Researcher: The target is a BrnT family toxin from Moraxella: MNQTHIINDITFEWDSNKALLISKTHGVTFQECATILFNPTTITKQDYRDYGERRFISTGCSDKARILTVVWTERYDKIRLITGFLASKDQIKEFYYG

The starting design is a 78-residue minibinder: NPAFDGFLRALAEYKELSPPETRHRFVDASAAALVDILLRRPDLPEADEREILAVADDLDHPPYDPDGVLRVLRRFVN

Backbone model:
């Protein structure tokens, strides 16, 4: 089931079942994940694997002062959050030094 | 089981090589079925819970293993 959330006039959506899963596996919420996308220091790369849609991977600092990696895509006028987790050591290095 | 029936329907659509939204529906239906097990079976051994969560993580990116997802779901739905 899709949940919709509006932050700073941007519409976000995510699957409610996936939200529960990432809370259990990664200790993060999609609400926190969305916050990195407003941080100007966040780095974003396109994932070119064939998902049937264009996917982006962002690494940035959240509103809880944690460095997260968030996978997302654009859907019409929305941002769909696919998954999120605490950034790996290599992703943190890229965030600070890359 | 409504979550498992929904998964089976999405699996059939996915195997028909349909537009990208059938891939998304398959992923979402798989997640729903996995969550249904976790909510209905809170007393699962830790190893089984980890297996379910690992299958859910594998759904974040291709390649997908739809028969592997089905095998895991069948172990816990019945």

What does the site look like?

Modeller: The target presents a helical stretch from N17 to H26, strand residues including D15, R75, R80 and T83, and loop residues from R49 to R55. The binder meets these with its second and third helices and the loop that follows. Nothing here is measured in a lab: structures and outcomes alike are computer predictions. Each variant carries one swap and is compared with the template, the best design so far.

Researcher: Is the R23L variant predicted to be a poorer binder than the starting design?

Modeller: Yes, far poorer. R23, on the binder's second helix, forms a salt bridge with the target's D50. Leucine offers neither charge nor hydrogen bonds, and the variant has no reliable placement on the target. That suggests this polar link helps position the binder.

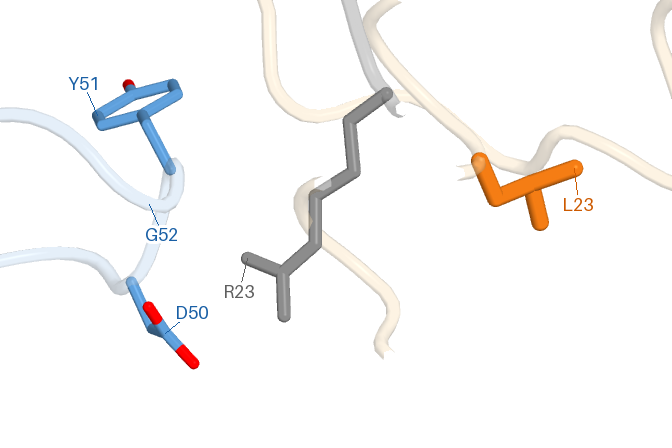
R23L laid onto the template's pose near the target's D50, Y51 and G52, with the old side chain gray, the new one orange and target residues blue. Each close-up shows one of several predicted models, with close polar atoms joined by dashes; the discussion ignores those that don't recur across predictions.

Researcher: True or false: D28E, also on helix 2, is expected to favor binding.

Modeller: True. Both acids pair with the target's R80 while sitting near its like-charged D15. Elsewhere, the binder's A56 gains a backbone hydrogen bond with the target's K18, and its L53 loses touch with the target's T25. Glutamate's extra reach may ease the pairing, though the contacts don't settle that. D28E joins the template.

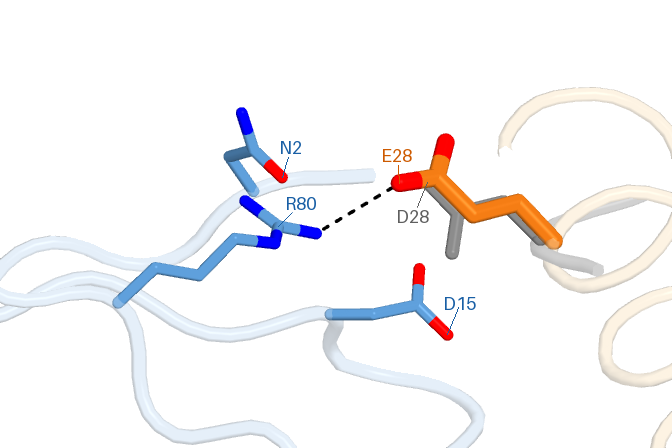
D28E beside the target's N2, D15 and R80.

Researcher: Does D57L represent an improvement in predicted binding?

Modeller: No, a large regression. D57, on helix 3, hydrogen-bonds to the target's H26, whereas leucine rests against the target's T25. The binder's D60 picks up H26 but loses its backbone hydrogen bond with the target's R55, and the bond from binder A56 to target K18 goes too. Nonpolar contact seems a poor substitute within this polar network.

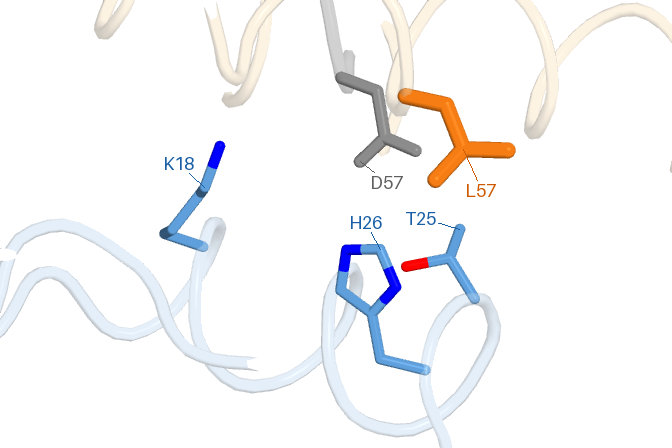
D57L with the target's K18, T25 and H26.

Researcher: Is predicted binding lost with P62V?

Modeller: Yes, it declines. P62 lies in the loop after helix 3, against the target's Y51. Valine keeps that contact, but the binder's H61 loses Y51 and its D60 loses a hydrogen bond to the target's T83. Proline restricts the backbone, so it may hold those neighbors in place.

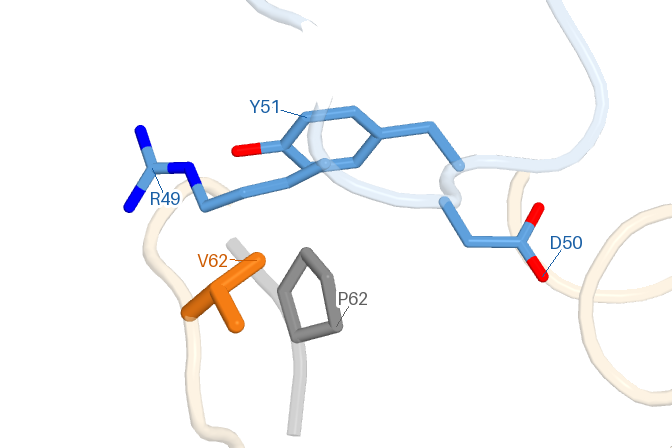
P62V near the target's R49, D50 and Y51.

Researcher: Is P62M a poorer binder than the template in the predictions?

Modeller: Yes, poorer. Methionine touches the target's D50 as well as Y51, yet the binder's H61 again slips off Y51. Both replacements keep a nonpolar contact and both disturb a neighbor, which points to proline's shaping of the loop as its likely contribution.

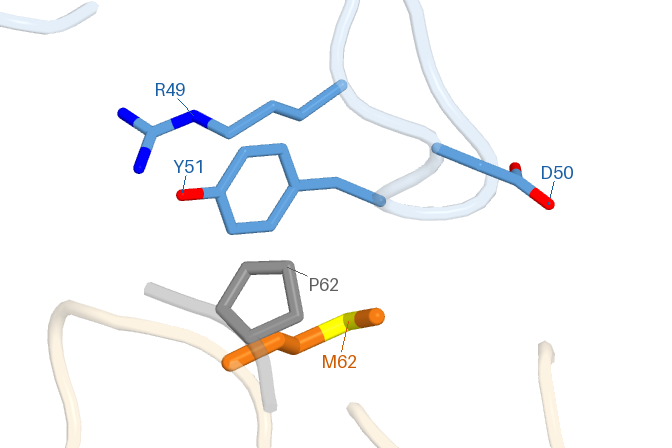
P62M near the target's R49, D50 and Y51.

Researcher: True or false: R23Y would favor binding in the model.

Modeller: False; it would disfavor it. Tyrosine gives up the salt bridge with the target's D50 to lie against the target's Y51 and R55, hydrogen-bonding to the latter. The binder's D60 loses its own bond to R55, and its H61 loses Y51. Tyrosine costs less than leucine, perhaps because it retains a polar link, but neither reproduces arginine's hold on D50.

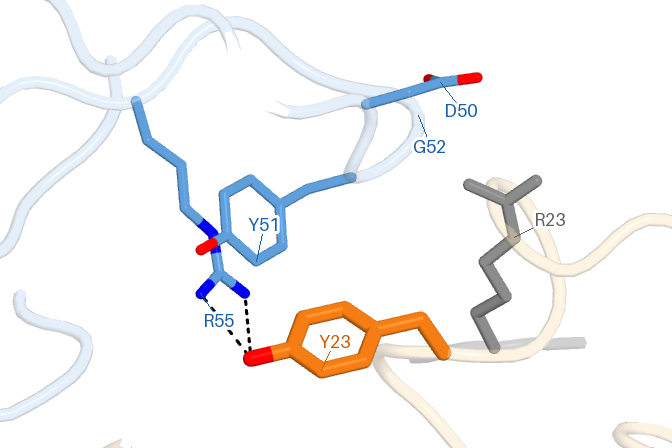
R23Y among the target's D50, Y51, G52 and R55.

Researcher: Does H24E improve computed binding?

Modeller: Yes, it does. The binder's H24, on helix 2, touches and hydrogen-bonds to the target's E53. Glutamate instead forms salt bridges with the target's R75 and R80. A negative charge plausibly suits those arginines well enough to outweigh the lost bond. The template now carries D28E and H24E.

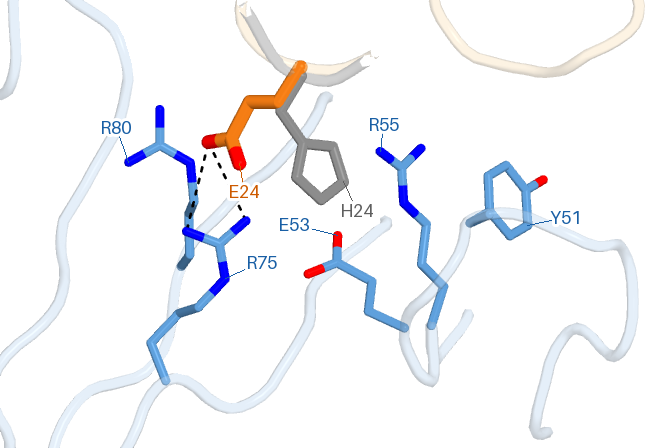
H24E with the target's Y51, E53, R55, R75 and R80.

Researcher: Is binding expected to fall with E28I?

Modeller: Yes, sharply. Isoleucine cannot keep the salt bridge to the target's R80, and no dependable bound arrangement emerges. The swap also removes a like charge from beside the target's D15, but that evidently doesn't compensate. Considering aspartate, glutamate and isoleucine together, this position appears to need an acid, preferably the longer one.

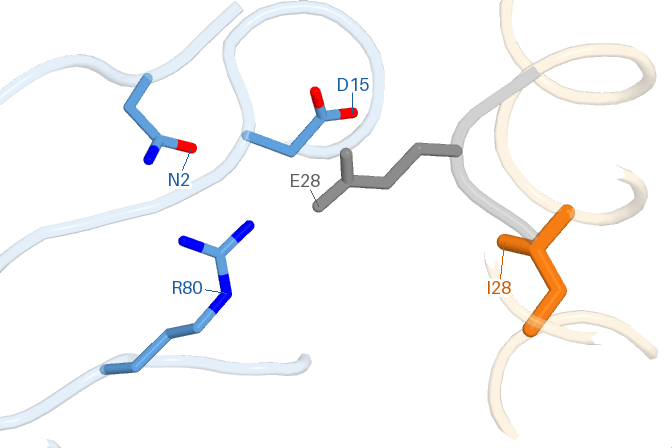
E28I laid onto the template's pose beside the target's N2, D15 and R80.

Researcher: Is the E49Q variant modelled as a poorer binder?

Modeller: Yes, poorer. E49, on the binder's third helix, makes a salt bridge with the target's K24. Glutamine is similar in size but neutral, and keeps no consistent contact with the target. The backbone bond between binder A56 and target K18 also disappears. With shape so little changed, charge is the likely difference.

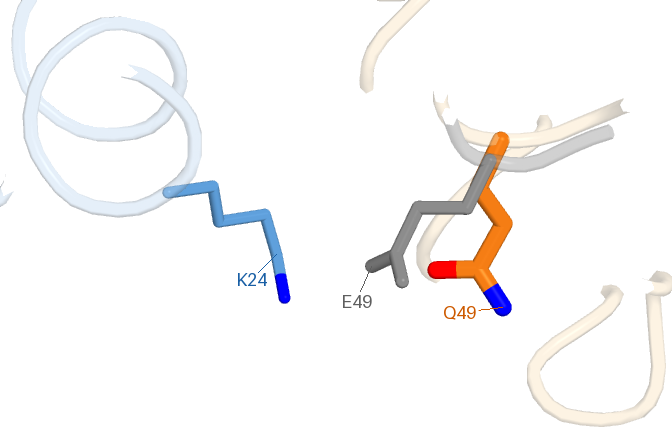
E49Q and the target's K24.

Researcher: True or false: V35I is predicted to favor binding.

Modeller: False; it strongly disfavors it. V35, on helix 2, nestles against the target's N17, L20 and L21. Isoleucine keeps these and reaches the target's K24, but the binder's L53 loses K24, and its R23 loses a hydrogen bond to the backbone of target D50. The spot may be so snug that one extra carbon shifts the whole binder.

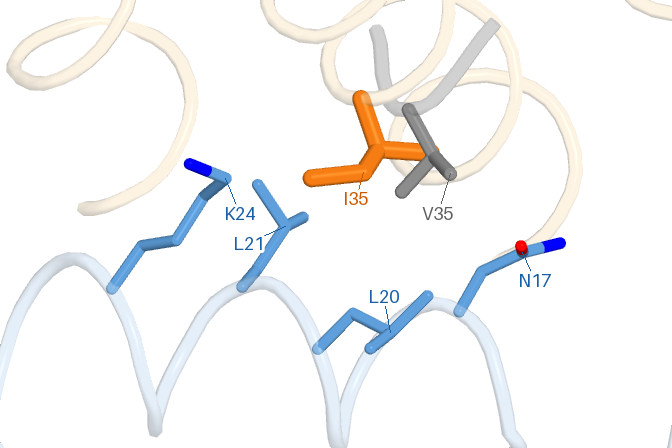
V35I against the target's N17, L20, L21 and K24.

Researcher: Does A31Y represent an improvement in predicted binding?

Modeller: Yes, an improvement. A31, one helical turn from V35 in the binder, only grazes the target's D15, N17 and L21. Tyrosine lies against the target's K18 and L21, although binder A56 loses its backbone bond with K18. The ring probably fills spare room, covering the leucine and the lysine's hydrocarbon stem. A31Y joins D28E and H24E in the template.

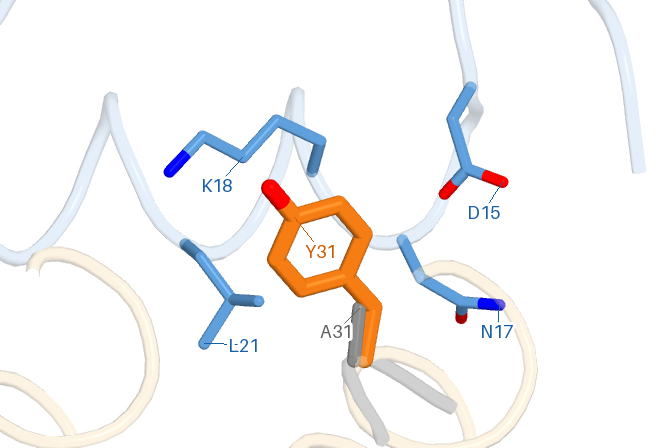
A31Y with the target's D15, N17, K18 and L21.

Researcher: Is computed binding lost with Y31Q?

Modeller: Yes, it declines. Glutamine still touches the target's K18 and L21 and adds a hydrogen bond to its D15, while the binder's P20 comes away from the target's G52. Since tyrosine beats both alanine and glutamine, a broad ring seems worth more here than an added polar bond.

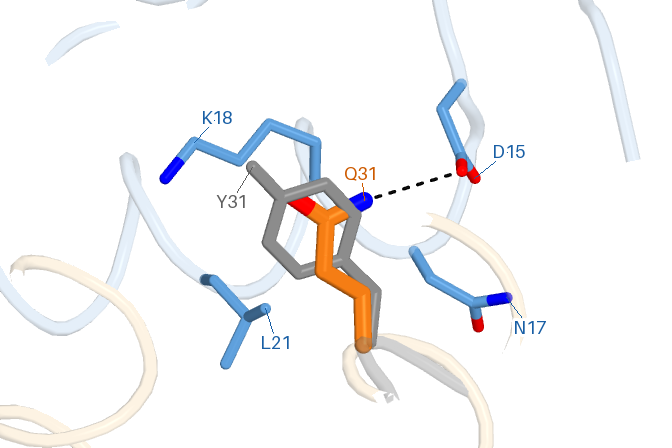
Y31Q with the target's D15, N17, K18 and L21.

Researcher: Is A56E expected to bind more poorly than the template?

Modeller: Yes, more poorly. A56, on helix 3, sits against the target's L21. Glutamate keeps that contact and adds a salt bridge to the target's K18. However, the binder's P20, R23 and L53 lose their respective contacts with the target's G52, D50 backbone and K24. New contacts form at the target's L21 and T25, suggesting that the larger side chain nudges the binder into a less favorable position.

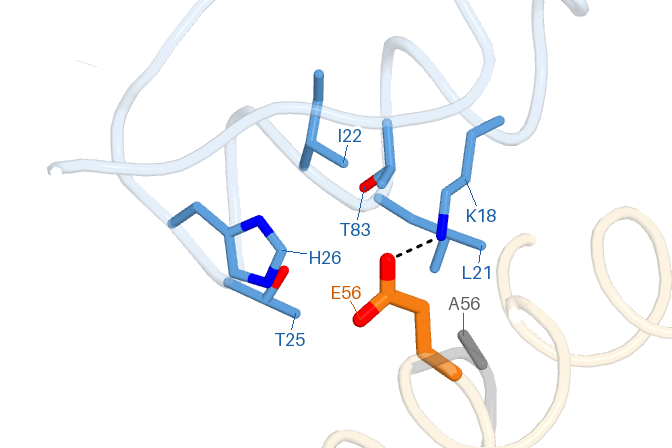
A56E near the target's K18, L21, I22, T25, H26 and T83.

Researcher: True or false: L53R would favor binding in the model.

Modeller: False; it would heavily disfavor it. The binder's L53, on helix 3, leans on the target's K24. With arginine there, the binder cannot be placed with any confidence. A likely cause is that a positive charge beside the lysine replaces compact nonpolar contact.

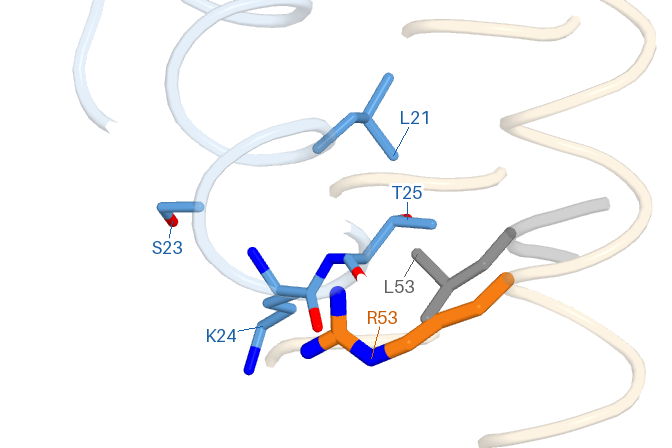
L53R laid onto the template's pose near the target's L21, S23, K24 and T25.

Researcher: Does E24R improve predicted binding?

Modeller: No, it is a regression. The binder loses its salt bridges to the target's R75 and R80 and puts a positive charge near R75. Its H61 also loses a hydrogen bond to the target's R49. Glutamate outperforms both histidine and arginine here, consistent with this patch preferring negative charge.

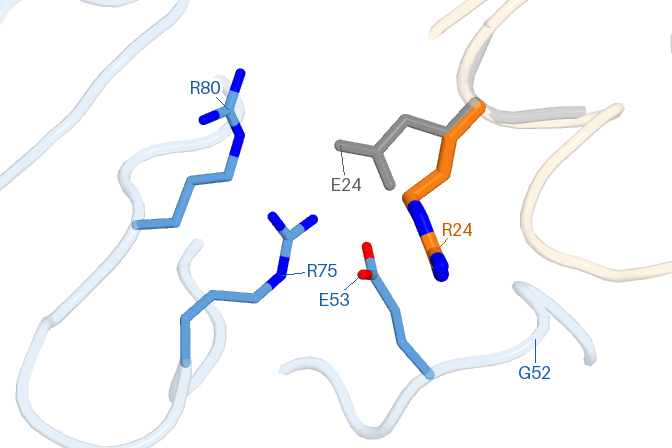
E24R with the target's G52, E53, R75 and R80.

Researcher: Is modelled binding lost with H61F?

Modeller: No, it's roughly preserved. In the current template, the binder's loop residue H61 touches and hydrogen-bonds to the target's R49. Phenylalanine gives up the bond but contacts the target's R49, Y51 and V71, and binder A56 regains its backbone bond with target K18. The gains and losses may simply cancel, and the template keeps histidine.

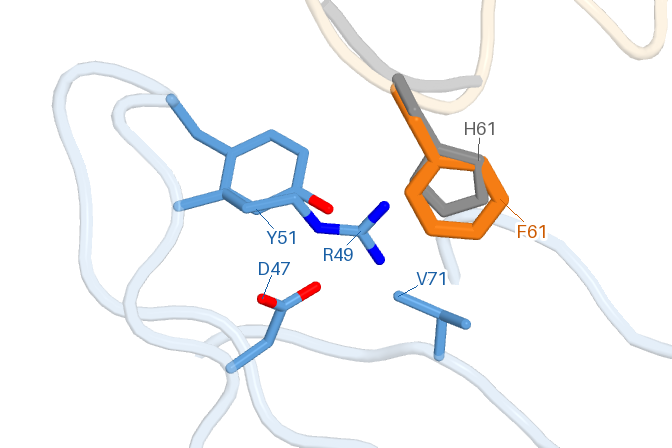
H61F among the target's D47, R49, Y51 and V71.

Researcher: Which design comes out best overall?

Modeller: The one carrying H24E, D28E and A31Y, which is predicted to bind far better than the start, with a confidently modelled interface. Its sequence is: NPAFDGFLRALAEYKELSPPETRERFVEASYAALVDILLRRPDLPEADEREILAVADDLDHPPYDPDGVLRVLRRFVN

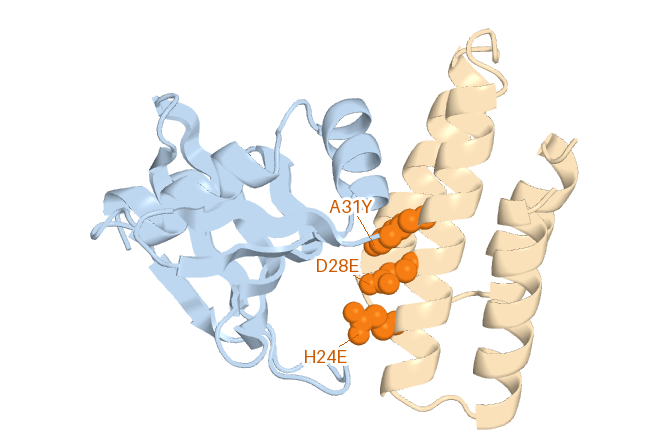
The whole final complex, with the target pale blue, the binder pale orange and the side chains that differ from the start as orange spheres.

Researcher: What does this target want from a binder?

Modeller: The predictions favor polar anchors around a closely fitted nonpolar patch. Glutamates at binder positions 24 and 28 face the target's R75 and R80. The binder's R23 holds the target's loop, in the final design through the backbone of D50 and Y51, and its D57 bonds to the target's H26. Binder E49 does better charged than neutral, although its salt bridge isn't among the final contacts. Binder D60 links the target's K18, R55 and T83, but no variant tests it.

Against the target's helix, the predictions favor an aromatic ring at binder position 31, valine at 35, leucine at 53 and a small residue at 56. In the binder's loop, proline is preferred at 62, while 61 accepts histidine or phenylalanine. They argue against making the polar anchors hydrophobic, placing positive charges opposite the target's K24 or R75, and adding bulk at binder positions 35 or 56, where a new local contact comes with losses across the interface.